# Designing a minibinder against the cyclophilin domain of yeast peptidyl-prolyl isomerase D

The target is the cyclophilin-type domain of peptidyl-prolyl cis-trans isomerase D from Saccharomyces cerevisiae, an enzyme that interconverts cis and trans peptide bonds preceding proline.

Target sequence: YFDINHGDKQIGRIVMGLYGLTTPQTVENFYQLTISRDPKMGYLNSIFHRVIPNFMIQGGDFTHRSGIGGKSIFGNTFKDENFDVKHDKPGRLSMANRGKNTNGSQFFITTVPCPWLDGKHVVFGEVLDGMDVVHYIENVKTDSRNMPVKEVIIVESGE

Starting binder, a helical design of 68 residues: QETLIDRVLKNPSMIRKFVSLMNDDEKEEFAELMKVRKEYRKNPTAELKARFKWYKDNMEIVAEEKLQ

Here is the predicted structure of the unmutated complex.
């Protein structure tokens, strides 16, 4: 789960289910970063740095908080595990990347079906509860680079 | 504010230079940007706007790395 603030406002909890049988390595990376208390290696106190209405919310850059960074528990990057699950509905949890086999720690949550991303981004989970929080984040005010003007921050994360 | 990728897209010689610095994955992503931009110009839907923003943001990172 993630507990989210928008600026100083607590906006609620996002509960995610992870496809541990389908994508065990990708899930292990996300799970360990979610439960981590290490400020250098985890999602705690990281932000959603890119928000595009009618598409997705993106976060997980705990090294640079901008979209240029992040790293996995296996090293800087790891391979695309498979593309078995599609971006076929809102609430899919998927890995952001810089091309083939460049998964680090950045992820996104879809708010609409995104079939153009199938075969390019590894889907490894889904939102089980808190899509109202996801939609709140989706509609916050953003700048010209799609970054929220007031920070959207993960103030607590865990199992 | 005009981004670096917006300036590149206005100038064919900058496009050629930018493409010459890309690997195959970056070239594929840039081709998608150009395709989505063309489709968006023909039919400016909310979906195409979102996809255009996605690809522009991705290519901005690449442009800052390659052209700085």
């Amino acid at each position: 789960y993630f507990d989210i603030n928008h600026g100083d406002k607590q906006i609620g909890r996002i509960v995610m289910g992870l496809y541990g049988l389908t994508t065990p390595q990708t899930v292990e990376n996300f799970y360990q970063l979610t439960i981590s208390r290490d400020p250098k290696m985890g999602y705690l106190n990281s932000i959603f740095h890119r928000v595009i209405p009618n598409f997705m919310i993106q976060g997980g850059d705990f090294t640079h908080r901008s979209g240029i960074g992040g790293k996995s528990i296996f090293g800087n990057t790891f391979k695309d595990e498979n593309f078995d699950v599609k971006h076929d509905k809102p609430g899919r949890l998927s890995m952001a990347n810089r091309g083939k086999n460049t998964n680090g720690s950045q992820f996104f949550i879809t708010t609409v079906p995104c079939p153009w991303l199938d075969g390019k981004h590894v889907v490894f989970g889904e939102v089980l509860d808190g899509m109202d929080v996801v939609h709140y984040i989706e509609n916050v005010k953003t700048d010209s680079r799609n970054m929220p003007v007031k920070e959207v921050i993960i103030v607590e994360s865990g199992e | 504010q005009e981004t670096l990728i917006d300036r590149v897209l206005k100038n064919p010689s900058m496009i050629r230079k930018f493409v010459s610095l890309m690997n195959d994955d970056e070239k594929e992503e840039f081709a998608e940007l150009m395709k989505v931009r063309k489709e968006y110009r023909k039919n400016p839907t909310a979906e195409l706007k979102a996809r255009f923003k996605w690809y522009k943001d991705n290519m901005e990172i690449v442009a800052e790395e390659k052209l700085q």

The target's site comprises strand residues R50, I52, F55, M56, Q58 and F108, helical residues W116 and L117, and loops carrying N54, I68, R98, G99, H121 and S144 to N146. The binder meets it mainly through helix 4.

All structures and binding changes described here are computational predictions, not experimental observations. Each variant is built on and compared with the template, meaning the best design up to that point.

## Helix 4 and the central site

In the first variant, A50L is predicted to render the binder far less sticky toward the target. Binder A50, in helix 4, rests its methyl group against target F55, whereas the leucine version has no reliably modelled complex. A likely reading is that there is too little room for a larger side chain. Alanine stays.

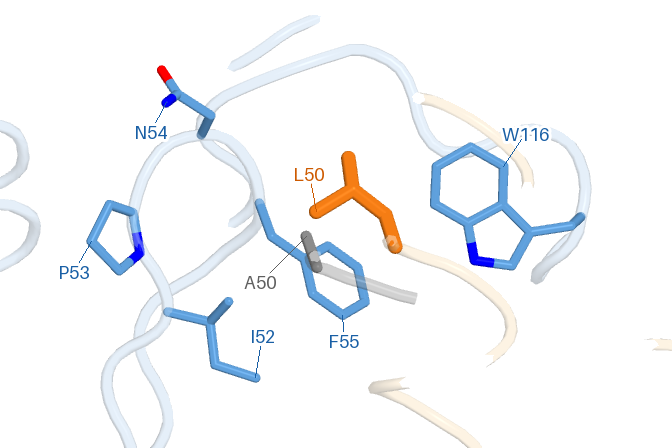
A50L is shown with target I52, P53, N54, F55 and W116, with the old side chain gray, the new one orange and target residues blue. In every panel, a dashed line is a polar contact in that particular model; the description keeps to bonds found in a majority of the models.

Consider D25H/A46K, which improves predicted binding. In helix 3, binder D25 touches target G99 and hydrogen bonds to the backbone of target K100; histidine instead lies against target R98 and G99. In helix 4, binder A46 only grazes target N54, while the longer lysine settles against it. Both mutations plausibly add contact surface, so the credit cannot be assigned to either. This variant becomes the template.

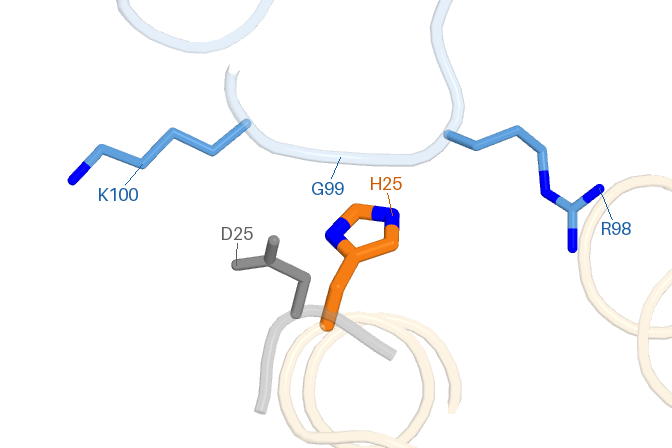
D25H is shown with target R98, G99 and K100.

Predicted affinity for the target after M14A/W54F: reduced. Binder position 14, in helix 2, makes no lasting target contact as either residue. Binder W54, in helix 4, nestles among target R50, F55, M56, F108, L117 and H121. Phenylalanine keeps the backbone hydrogen bond to target R50 and touches W116, but no longer reaches M56, F108 or H121.

The smaller ring probably underfills this pocket, although M14A could also affect the fold. New contacts between binder Q1 and target S144 do not rescue the pair, which is dropped.

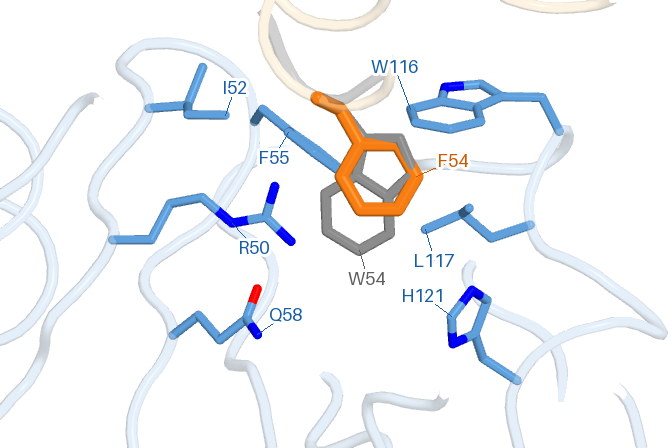
W54F is shown with target R50, I52, F55, Q58, W116, L117 and H121.

## Around target I52 and the flanking loops

In this variant, D57G renders the binder stickier toward the target, according to the prediction. Binder D57, in helix 4, lies against target R50, forms a salt bridge with it and hydrogen bonds to target N146. Glycine gives all that up and merely brushes the arginine.

The contacts do not explain the gain. Perhaps partly burying the carboxylate costs more in lost hydration than its pairing repays. D57G joins the template.

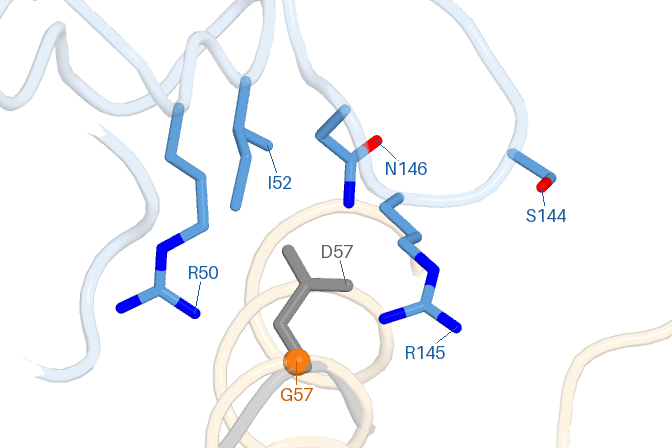
D57G is shown with target R50, I52, S144, R145 and N146.

Consider K53N/E60D, which leaves computed binding about where it was. Both positions are in helix 4. Binder N53 still touches target I52 and adds a backbone hydrogen bond to target R50. The shorter binder D60 keeps the salt bridge to target R145 but loses the packing against it.

Elsewhere, the binder's N-terminus gains contact with target D143 and S144, while binder E26 loses its salt bridge to target R98. Gains and losses may simply cancel. Neither mutation is kept.

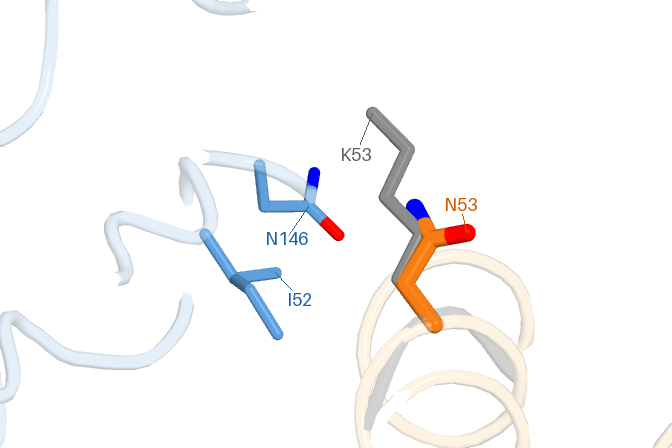
K53N is shown with target I52 and N146.

Expected affinity after Q1T/H25N: reduced. The binder's first residue hardly reaches target S144 in either form. Binder H25 lies against target R98 and G99 and, in this template, hydrogen bonds to the G99 backbone; asparagine retains only the G99 packing.

Binder E26 and K46 also lose their contacts with target R98 and N54, though binder E32 gains a salt bridge to target K120. Losing the histidine ring seems the likelier cause, but the pair does not isolate it. The template stands.

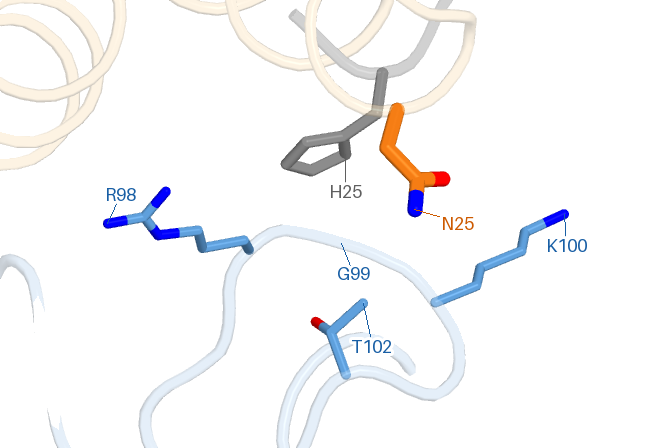
H25N is shown with target R98, G99, K100 and T102.

## The hydrophobic rim and neighbouring binder positions

Here, R51M is predicted to make the binder neither appreciably more nor less sticky. Binder R51, in helix 4, leans on target W116, and methionine does the same, although binder K46 slips off target N54. Both side chains are long and flexible, which suggests that the tryptophan needs a packing partner more than a positive charge. The template keeps arginine.

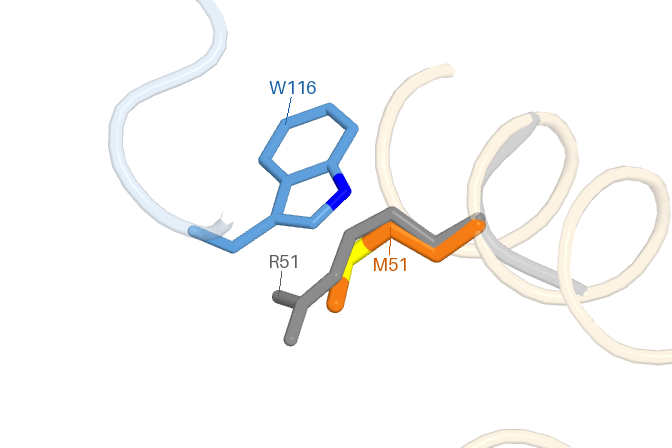
R51M is shown with target W116.

Consider M22A/K53L, which slightly improves modelled binding. Binder position 22 sits in a loop, with no persistent target contact before or after. At binder position 53, leucine takes over lysine's contact with target I52. A hydrocarbon side chain is a natural partner for isoleucine, which may account for the small gain, though an indirect effect of M22A remains possible. Both mutations enter the template.

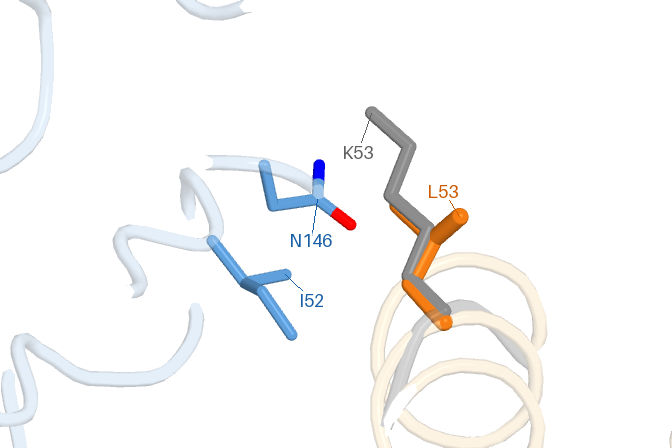
K53L is shown with target I52 and N146.

Computed affinity after E29Q: reduced. Binder position 29, in helix 3, has no stable contact with the target as either residue, so direct contacts offer no explanation. However, binder E26 loses its salt bridge to target R98, and binder K46 loses target N54. Removing a negative charge may weaken longer-range attraction to this arginine-rich site or shift the helix. Glutamate stays.

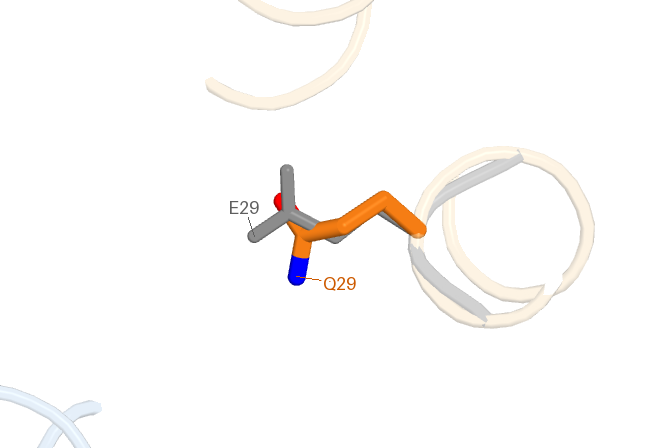
E29Q is shown with no target residue close enough to be drawn.

In this variant, R51Y is expected to render the binder far less sticky. Tyrosine still meets target W116, but binder W54 loses target F108, binder H25 loses its hydrogen bond to target G99, and binder E26 loses its salt bridge to target R98. The rigid ring may nudge the whole binder out of position, where flexible arginine or methionine can adapt. The mutation is dropped.

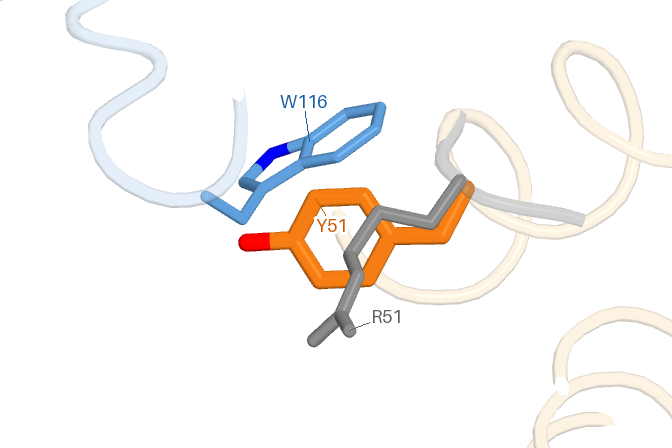
R51Y is shown with target W116.

Now consider R51D, which greatly worsens predicted binding. Where arginine lies along target W116, aspartate yields no trustworthy bound structure to inspect. A short, strongly hydrated carboxylate is presumably a poor partner for an indole ring. Together with the methionine and tyrosine variants, this points to a need for length and flexibility. Binder R51 remains.

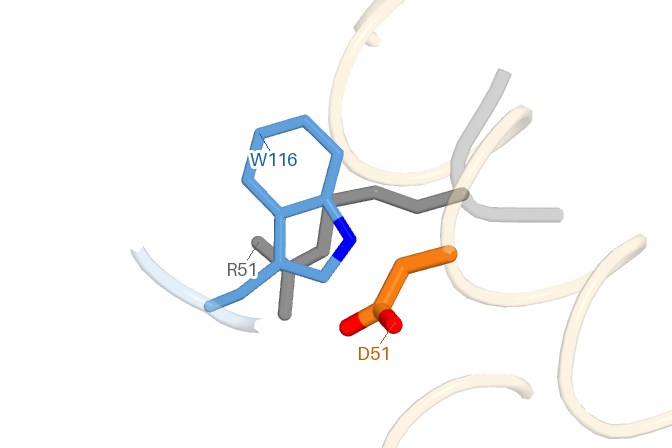
R51D is shown with target W116.

Modelled affinity after L53V/K56R: reduced. Binder V53 still contacts target I52. Binder position 56, also in helix 4, stays peripheral, skimming target S144 as lysine and both S144 and N146 as arginine. Binder E60 no longer packs against target R145. Valine is shorter than leucine and less comfortable in a helix, which could explain the decline, but K56R may contribute. Neither is carried forward.

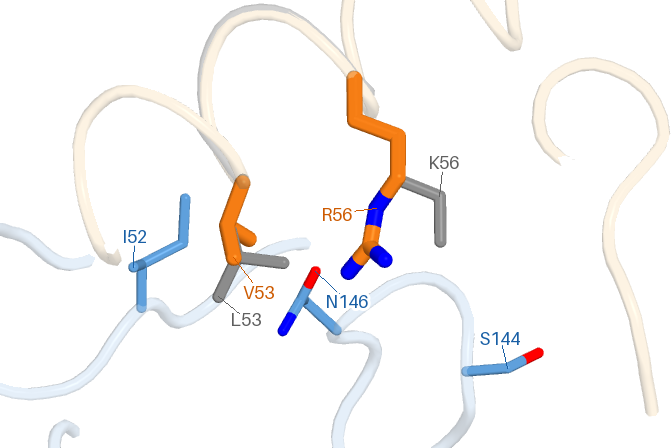
L53V/K56R is shown with target I52, S144 and N146.

## Polar contacts near target R98

In this variant, H25A/K46Q is predicted to leave the binder less sticky. Alanine at binder position 25 scarcely reaches target R98 and G99 and lacks histidine's hydrogen bond. Binder Q46 keeps contact with target N54 and adds a hydrogen bond to it. The salt bridge from binder E26 to target R98 disappears, as does the packing of binder E60 against target R145.

As with H25N, a smaller side chain seems to cover this loop less well, though again a second mutation complicates the reading. The template is unchanged.

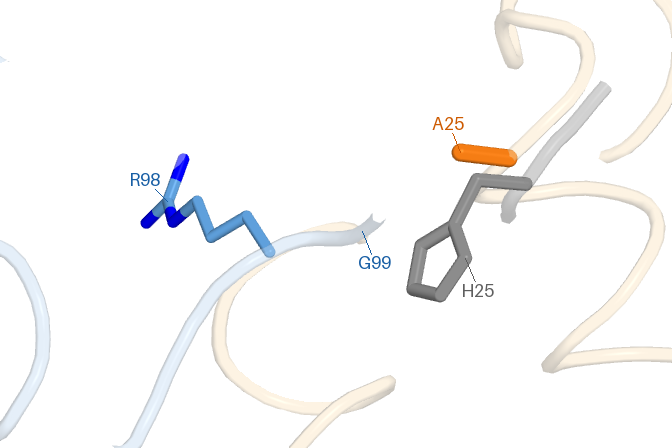
H25A is shown with target R98 and G99.

Consider N58E/E65Q, which sharply worsens computed binding. In helix 4, binder N58 hydrogen bonds to target R50, and binder E65 forms a salt bridge with target R98. After mutation, binder E58 pairs with both arginines, while Q65 has no lasting partner. Binder E26, K46 and I61 lose contacts with target R98, N54 and G67, respectively.

A charge so near the pocket may be costly to bury, or the outer salt bridge may matter more than the new ones. The pair is discarded.

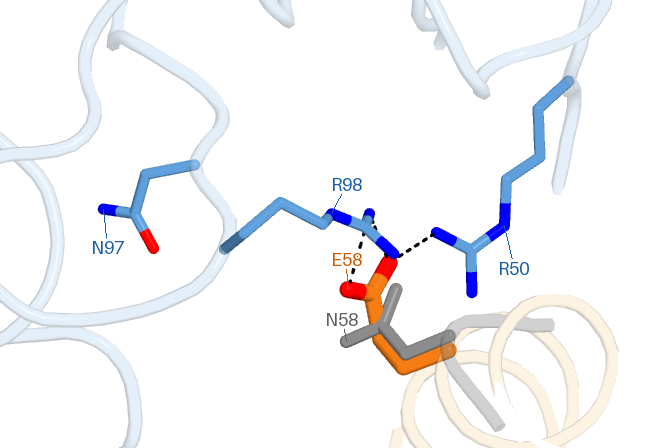
N58E is shown with target R50, N97 and R98.

## The pocket around target F55

Predicted affinity after W54E: greatly reduced. In the template, binder W54 contacts target R50, F55, M56, F108, W116, L117 and H121. With glutamate, the binder cannot be placed on the target with confidence. The probable reason is that a small charged group cannot replace a broad aromatic surface in a largely hydrophobic pocket, even with an arginine nearby. Tryptophan stays.

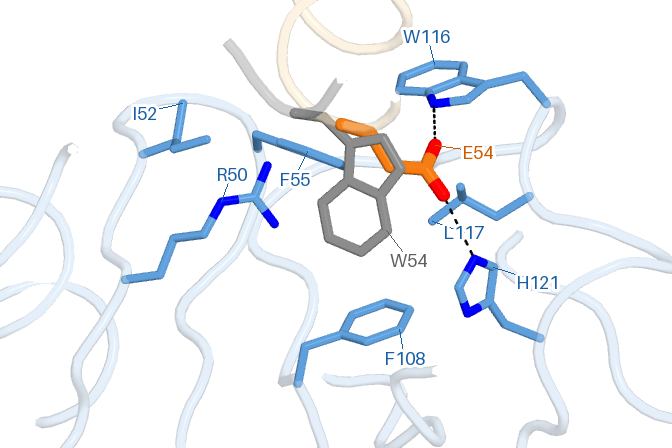
W54E is shown with target R50, I52, F55, F108, W116, L117 and H121.

Here, A50V/L53N is computed to render the binder far less sticky. Binder V50 touches target W116 as well as F55, and binder N53 keeps contact with target I52 while adding a backbone hydrogen bond to target R50. Binder E65 gains target I68, but binder E26 loses its salt bridge to target R98, and binder K46 and E60 stop packing against target N54 and R145.

Since asparagine is tolerated in K53N/E60D and A50L alone fares badly, crowding at binder position 50 is the leading suspect, although losing leucine may add to the cost. Neither mutation is kept.

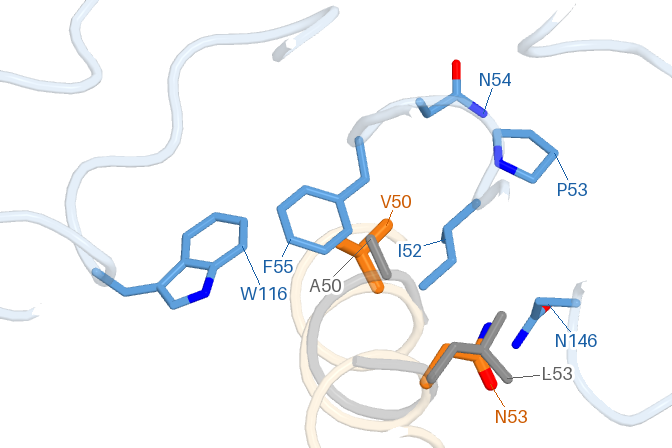
A50V/L53N is shown with target I52, P53, N54, F55, W116 and N146.

## The whole interface

The best design of the series carries M22A/D25H/A46K/K53L/D57G. Its predicted binding is far better than that of the start, with moderate confidence in the modelled interface.

Final sequence: QETLIDRVLKNPSMIRKFVSLANDHEKEEFAELMKVRKEYRKNPTKELKARFLWYKGNMEIVAEEKLQ

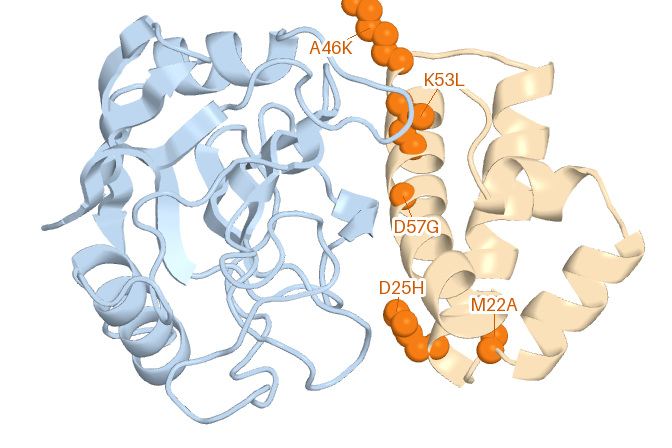
The whole final complex is shown with the target pale blue, the binder pale orange and side chains that differ from the start as orange spheres.

The predictions favor a binder helix anchored by tryptophan at position 54, filling the pocket around target F55, M56 and F108. Beside it, they favor a small alanine at binder position 50 and a long, flexible arginine or methionine at 51, against target W116. Glycine is preferred to aspartate at binder position 57, and leucine at 53 may offer a slight advantage against target I52.

Toward the edges, the favored binder has H25 on the target's R98 and G99 loop, K46 against target N54, and neutral N58 beside target R50, although these preferences come from paired mutations. It also keeps binder E26 and E65 facing target R98, binder E60 and E64 facing target R145, and binder E29 despite its lack of a steady contact.

On the binder, the predictions argue against enlarging position 50, placing tyrosine or aspartate at 51, and shrinking or charging 54. They also caution against choosing an acid at 57 or 58 just to pair with target R50, since designs with that salt bridge rank below their counterparts without it.